# Reading a nanobody interface against a YCII-related domain protein, one variant at a time

The target is a YCII-related domain-containing protein from Flaviaesturariibacter: MFLINLTYRVAPDEVDRHLDAHRVFLERGYADGHFICSGPKAPRTGGIILARGDYDSIMRLIAEDPFYVHSVAEYHLQEFQPTMWAKGFDLTPGPSPGGEG

The starting nanobody, with residues numbered straight along the chain: QVQLQESGGGLVAAGGSLRLSCAASGNISSFDDMGWYRQAPGKERELVASILREGYKLYADSVKGRFTISRDNAKNTVYLAMASLKPEDTAVYYCAAYRYRRSGGSVTILGANIYWGQGTQVTVSS

This is the structural model for those sequences.
Amino acid sequence: MFLINLTYRVAPDEVDRHLDAHRVFLERGYADGHFICSGPKAPRTGGIILARGDYDSIMRLIAEDPFYVHSVAEYHLQEFQPTMWAKGFDLTPGPSPGGEG
Amino acid sequence: QVQLQESGGGLVAAGGSLRLSCAASGNISSFDDMGWYRQAPGKERELVASILREGYKLYADSVKGRFTISRDNAKNTVYLAMASLKPEDTAVYYCAAYRYRRSGGSVTILGANIYWGQGTQVTVSS
């Protein structure tokens, strides 16, 4: 799994110019089953994405992020292997991607 | 220090073809992402095409089916084959390369790790 930490390197109005397209990128990551949760930092200096997948799959998604393409944010990716989780947040590889249980 | 040098630009009639080359001073297999951007007068720089280290290719919608990005590691060169050129493709084309920083099982992508060429002019006349 990956913790993806974005830090904005442009003014807030420049971030906002790309925000709608960035949300489309996020929706694709959720639809593909890679993104688990995401949100703005507090204070709003960037965002965090918790993602499942291998490195190459995650990097392909990031390459399409408008924040990457337009250099809006710097990215720090930390890979980790979850071994513990709350009930209702099962972070193991699903019981069967493709229905194999 | 990495240096990128574009070539292959010029004047071409609409419907014509050009092949842009970007020669790198370093080993291009060490870059995580290489690509072509373009900037027309009075417009913002936009992504045209990129290729990731593992070979995954991305294209702007406006060039899909007409442009092809490729790389040749032996020649340290990235190519953009442009076909069916249109007047709206007129721009300065820039080569860009990203090398991600890796440390302690993490990956960092910084704006300062982006290397840019000087640009090559492509002009498409109708």
């Amino acid at each position: 799994m990956f913790l993806i930490n974005l830090t904005y390197r442009v003014a807030p109005d420049e971030v906002d110019r790309h925000l709608d397209a960035h949300r489309v990128f996020l929706e694709r990551g959720y639809a593909d089953g890679h993104f688990i949760c995401s949100g703005p930092k507090a204070p709003r200096t960037g965002g965090i994405i918790l993602a499942r997948g291998d490195y190459d799959s995650i990097m392909r998604l990031i390459a399409e992020d408008p924040f990457y393409v337009h250099s809006v944010a710097e990215y720090h990716l930390q890979e980790f292997q979850p071994t513990m989780w709350a009930k209702g947040f099962d972070l193991t590889p699903g019981p069967s991607p493709g229905g194999e249980g | 220090q990495v240096q990128l040098q574009e070539s292959g630009g010029g004047l071409v009639a609409a419907g014509g073809s050009l092949r842009l080359s970007c020669a790198a001073s370093g080993n291009i297999s060490s870059f995580d992402d290489m690509g072509w951007y373009r900037q027309a007068p009075g417009k913002e720089r936009e992504l045209v095409a990129s290729i990731l280290r593992e070979g995954y290719k991305l294209y702007a919608d406006s060039v899909k089916g007409r442009f092809t990005i490729s790389r040749d590691n032996a020649k340290n060169t990235v190519y953009l084959a442009m076909a069916s050129l249109k007047p709206e493709d007129t721009a300065v084309y820039y080569c860009a390369a990203y090398r991600y920083r890796r440390s302690g099982g993490s990956v960092t992508i910084l704006g300062a790790n982006i290397y840019w060429g000087q640009g090559t002019q492509v002009t498409v006349s109708s």

Every structure and every effect described here is computed, by comparing interfaces predicted by a model, and none has been measured.

Variant 1. The edits are L to K at position 110 and I to T at position 114, both in the binder's CDR3 loop. L110 only grazes the target's E74, and I114 has no lasting contact with the target. The variant ranks far worse than the starting design, which stays the incumbent. The model finds no reliable placement for either new side chain. The old contacts are too slight to explain so large a drop, and the two edits can't be separated.

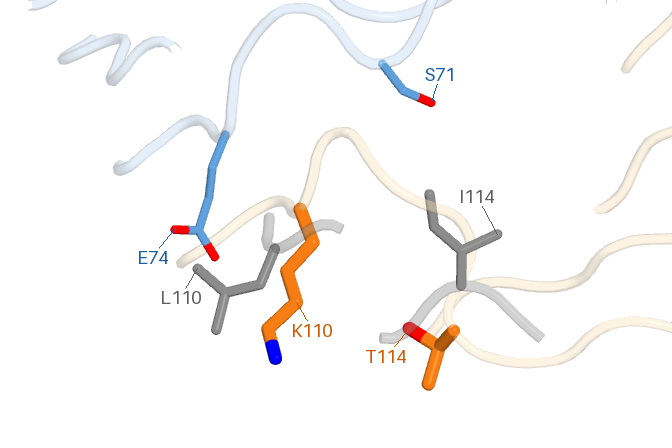
L110K and I114T on the binder, near the target's S71 and E74; old side chains are gray, new ones orange and target residues blue. Each close-up shows one of several predicted models, with close polar atoms joined by dashes; the text goes by what most predictions agree on, which may be fewer bonds.

Variant 2. Three edits come together: E to D at position 54 and L to K at position 58, both in CDR2, and Y to F at position 100 in CDR3. E54 forms a salt bridge with the target's R60 and sits against D56, L58 lies along E64, and Y100 packs on M59 and hydrogen-bonds to Y68. This variant ranks better and becomes the incumbent, with all three edits carried forward. D54 keeps the salt bridge, though its charge is close to the like charge of D56. K58 still lies along E64, and its side chain now hydrogen-bonds to the backbone of A63. F100 gives up the hydrogen bond but packs on both M59 and Y68. Opposite charges near E64 and added aromatic packing may both help, but nothing here shows which edit matters most.

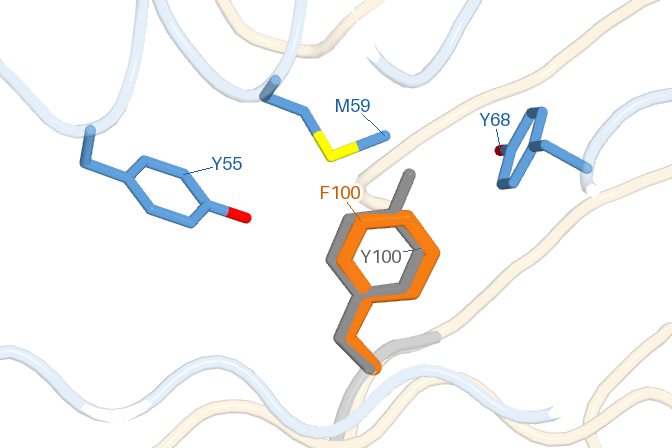
Y100F beside the target's Y55, M59 and Y68.

Variant 3. The edit is L to V at position 52 in CDR2, where the leucine packs on the target's helical residues M59, R60 and A63. The variant ranks far worse, and the incumbent stays. V52 has no trustworthy modelled position. Valine is also greasy but smaller, so it probably fills less of the space that leucine occupies.

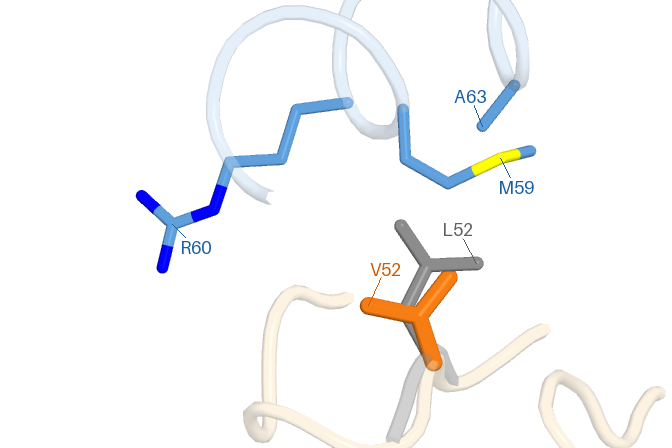
L52V laid onto the earlier design's pose, with the target's M59, R60 and A63.

Variant 4. The edit is I to L at position 109 in CDR3. I109 packs on the target's M59, Y68 and Y75, and pairs with Y75 backbone to backbone. The result ranks worse, so isoleucine is kept. L109 holds on to all of those contacts and adds I62 and L77, while nearby Y98 loses its packing on Y68 and L110 swaps E74 for Y68. The two side chains are equal in size and differ only in shape, so the likely cost is a small rearrangement of the loop around them.

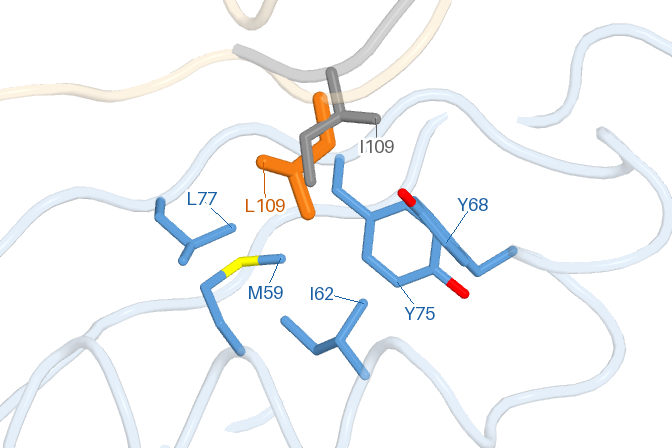
I109L among the target's M59, I62, Y68, Y75 and L77.

Variant 5. The edit is V to W at position 107 in CDR3, where the valine packs on the target's Y55 and its backbone pairs with that of L77. The variant ranks far worse and is dropped. W107 keeps both contacts, but others go: D54 no longer packs on D56, F100 no longer packs on Y68, and R102 loses its hydrogen bond to Y55. Tryptophan is much larger than valine, and its bulk probably disturbs the neighbors.

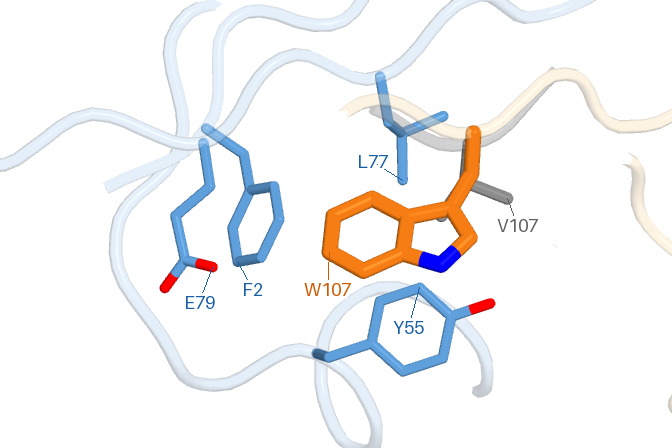
V107W near the target's F2, Y55, L77 and E79.

Variant 6. The edits are D to E at position 33 in CDR1, and S to D at position 106 and I to V at position 109 in CDR3. D33 hydrogen-bonds to the target's Y68, S106 hydrogen-bonds to H76 and packs on H76 and Q78, and I109 packs on M59, Y68 and Y75. Together they rank far worse, leaving the incumbent in place. E33 keeps its bond to Y68, but D106 touches Q78 only through a backbone hydrogen bond, V109 packs on E74 and H76 instead, and the whole binder shifts. The smaller valine may hold the greasy patch less well, though the three edits can't be told apart.

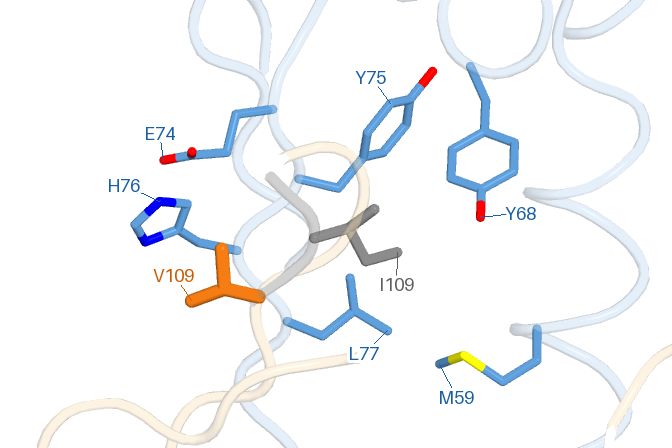
I109V, with the target's M59, Y68, E74, Y75, H76 and L77.

Variant 7. The edit is D to F at position 33 in CDR1, the aspartate that hydrogen-bonds to the target's Y68. The variant ranks far worse, and D33 stays. The model can't place F33 with any certainty. Phenylalanine's side chain is bulkier and can't form a hydrogen bond, which probably costs the polar contact with Y68.

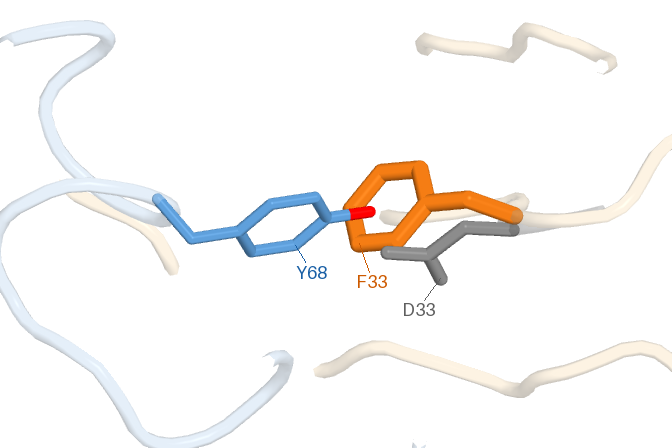
D33F laid onto the earlier design's pose, with the target's Y68.

Variant 8. The edit is S to D at position 106 in CDR3, this time alone. The serine hydrogen-bonds to the target's H76 and packs on H76 and Q78. The variant ranks far worse, and the serine is retained. D106 still packs on H76 but loses the hydrogen bond and the contact with Q78, while R102 lets go of Y55. The lost polar contact with H76 may be part of the reason, though it hardly accounts for the size of the drop.

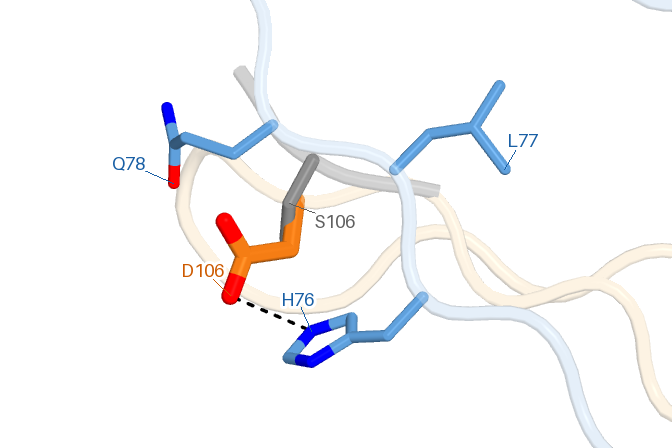
S106D beside the target's H76, L77 and Q78.

Variant 9. The edit is D to Q at position 54 in CDR2. D54 forms a salt bridge with the target's R60 and sits close to D56. The variant ranks far worse, so the aspartate stays. Q54 has no dependable modelled position. Glutamine is polar but uncharged, so it can't form the salt bridge, and that is the likeliest cost.

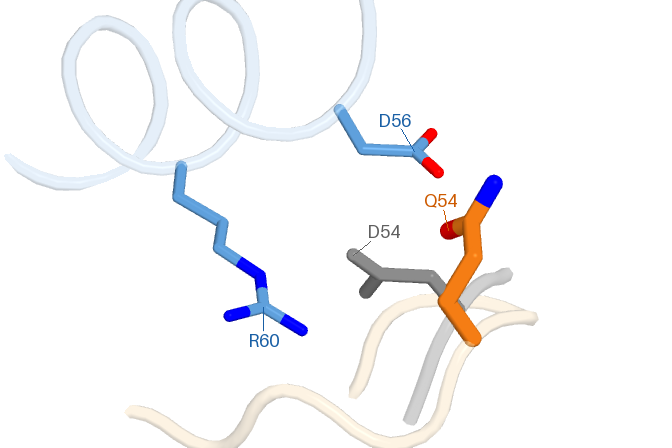
D54Q laid onto the earlier design's pose, with the target's D56 and R60.

Variant 10. The edits are D to I at position 33, D to F at position 54 and F to Y at position 100. They replace the hydrogen bond to the target's Y68, the salt bridge with R60, and the aromatic packing on M59 and Y68. The trio ranks far worse, and none of it is kept. No new side chain gets a pose worth trusting. Two acids give way to greasy residues, and the loss of their polar contacts is a plausible cause; the share due to Y100 is unknown.

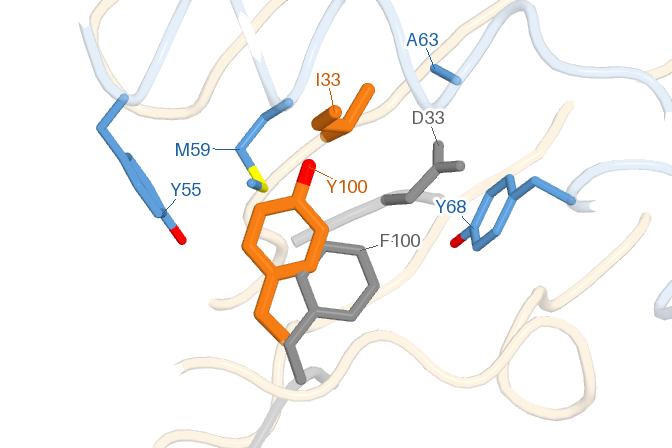
F100Y and D33I, with the target's Y55, M59, A63 and Y68.

Variant 11. The edit is I to Y at position 109 in CDR3, again replacing the packing on the target's M59, Y68 and Y75 and the backbone pairing with Y75. The variant ranks far worse, and the incumbent holds. Y109 packs on H76 alone, and L52, D54 and S106 each lose a contact as well. Tyrosine is probably too bulky for the space isoleucine fills.

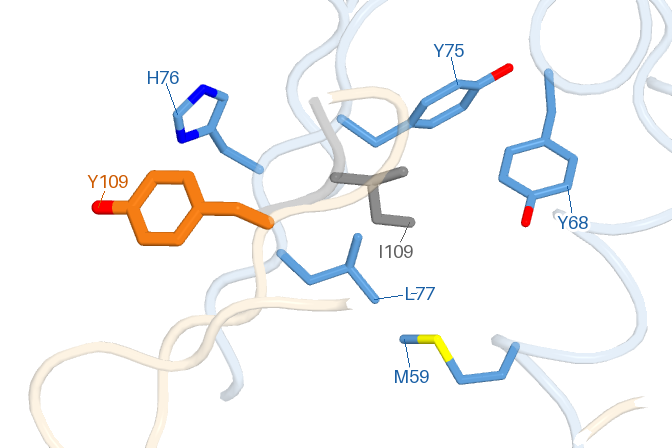
I109Y near the target's M59, Y68, Y75, H76 and L77.

Variant 12. The edits are D to Q at position 33 in CDR1 and R to K at position 102 in CDR3. D33 hydrogen-bonds to the target's Y68, and R102 to Y55. The pair ranks far worse and is set aside. Neither new residue is placed with confidence. Glutamine lacks aspartate's charge, while lysine keeps arginine's, so position 33 is the more obvious suspect, but the pair doesn't settle it.

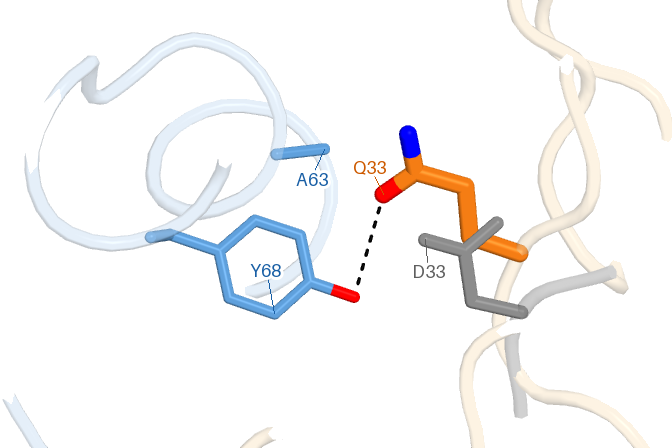
D33Q near the target's A63 and Y68.

Variant 13. The edits are S to E at position 106 and T to S at position 108, both in CDR3. S106 hydrogen-bonds to the target's H76 and packs on H76 and Q78, while T108 packs on E74. The variant ranks better and is the new incumbent, carrying both edits. E106 packs on H76 without the hydrogen bond, which S108 now supplies. Keeping a polar partner for H76 may be what matters, though the edits were not tried apart.

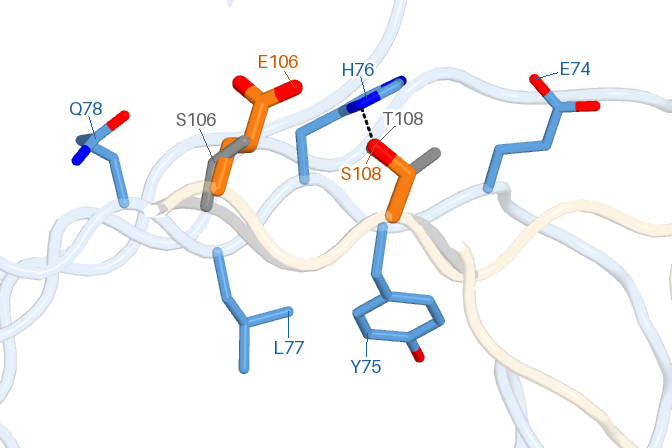
S106E and T108S beside the target's E74, Y75, H76, L77 and Q78.

Variant 14. The edit is F to I at position 100 in CDR3, where the phenylalanine packs on the target's M59 and Y68. The variant ranks far worse, and F100 remains. I100 finds other greasy neighbors in M59, I62, Y75 and L77, but the binder shifts, and Y56, E106 and V107 all lose contacts. Isoleucine has no aromatic ring to set against Y68, which probably matters here.

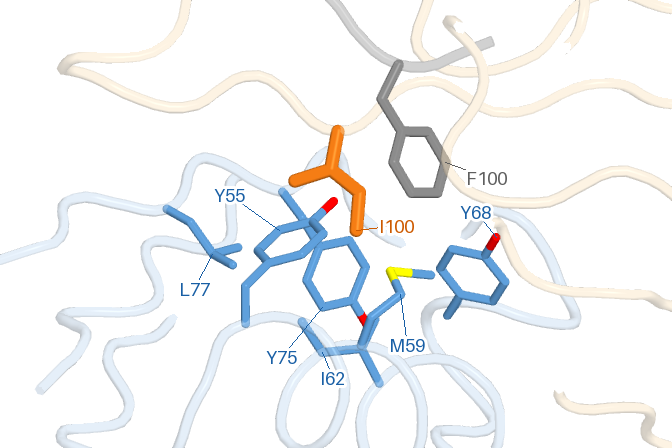
F100I among the target's Y55, M59, I62, Y68, Y75 and L77.

Variant 15. The edit is G to L at position 111 in CDR3, where the glycine has only a marginal contact with the target's E74. The variant ranks better, and L111 joins the incumbent. It packs on R9, S71 and E74, and its backbone hydrogen-bonds to E74. E106 also gains a hydrogen bond to H76, while L52 and I109 lose their packing on M59. The likely gain is simple: a sizeable side chain covers surface that glycine left bare.

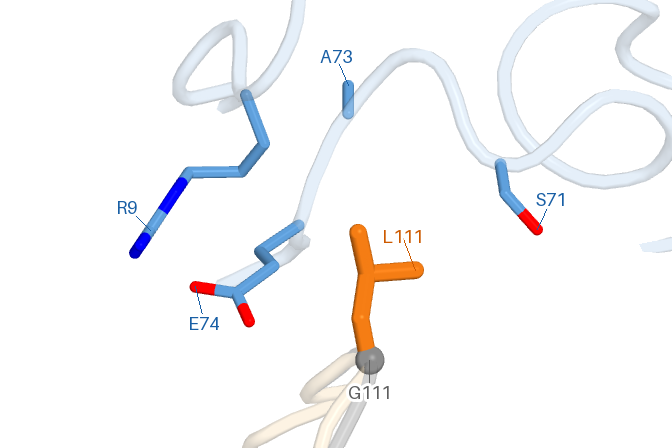
G111L with the target's R9, S71, A73 and E74.

Variant 16. The edits are L to T at position 52 and Y to A at position 56 in CDR2, and A to F at position 112 in CDR3. L52 packs on the target's R60 and A63, Y56 packs on R60 and hydrogen-bonds to E64, and A112 makes only passing contact with E74. The variant ranks far worse, and the incumbent is unchanged. The model commits to no position for any of the three. Threonine and alanine are both smaller than what they replace, so lost packing on the helix is a fair guess, with F112's part unclear.

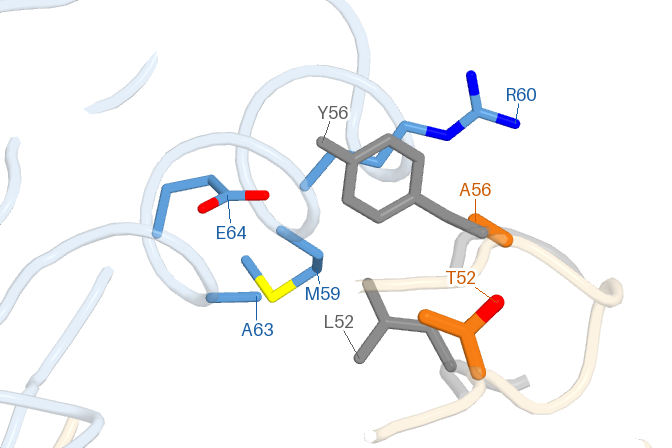
L52T and Y56A laid onto the earlier design's pose, with the target's M59, R60, A63 and E64.

Variant 17. The edits are Y to N at position 56 in CDR2 and V to M at position 107 in CDR3. Y56 packs on the target's R60 and hydrogen-bonds to E64, while V107 packs on Y55 and pairs with the backbone of L77. The pair ranks far worse and is not adopted. Neither side chain has a firm modelled position. Asparagine has no ring to lay against R60, and methionine is longer than valine; either could be the cause.

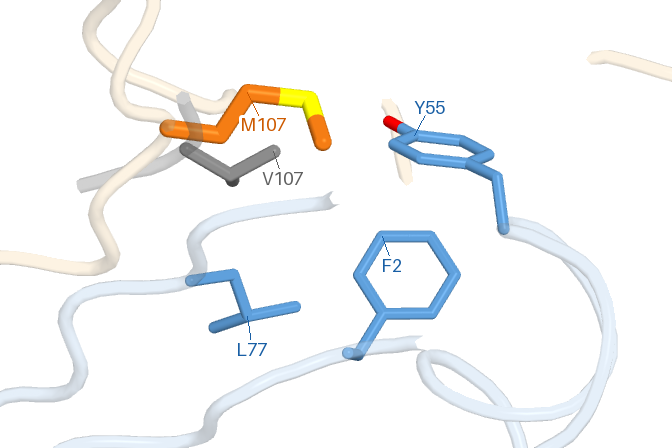
V107M near the target's F2, Y55 and L77.

The best design overall is therefore variant 15, which ranks far better than the start and carries E54D, L58K, Y100F, S106E, T108S and G111L: QVQLQESGGGLVAAGGSLRLSCAASGNISSFDDMGWYRQAPGKERELVASILRDGYKKYADSVKGRFTISRDNAKNTVYLAMASLKPEDTAVYYCAAYRFRRSGGEVSILLANIYWGQGTQVTVSS

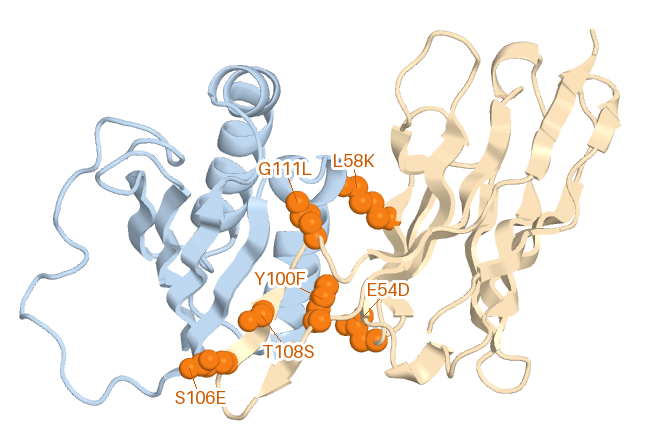
The whole final complex, with the target in pale blue, the binder in pale orange and the side chains that differ from the start as orange spheres.

What does this target want from a binder? The predictions favor a greasy, partly aromatic center with charged and polar contacts around it. At the center, position 109 favors isoleucine: leucine ranks worse and tyrosine far worse. Position 100 wants an aromatic ring against M59 and Y68. Isoleucine fails there in the model, while phenylalanine's edge over tyrosine is less certain, because the two were only swapped alongside other edits. Position 107 suits a compact valine, and tryptophan is best avoided.

On the CDR2 side, position 52 calls for leucine rather than the smaller valine, and position 54 needs an acid to pair with R60. Lysine at 58 and tyrosine at 56 look favorable, but both were tested only in company. In CDR1, aspartate at 33 is the safe choice for meeting Y68, since phenylalanine alone ranks far worse and no other replacement came out ahead, though those arrived with other edits.

Near H76, glutamate at 106 with serine at 108 is favored as a pair, while aspartate at 106 is to be avoided. At 111, leucine makes use of surface around R9, S71 and E74 that glycine leaves open. The broader lesson is to fill gaps at the edge, and to be wary of changing size or removing charge where the contacts are already well matched.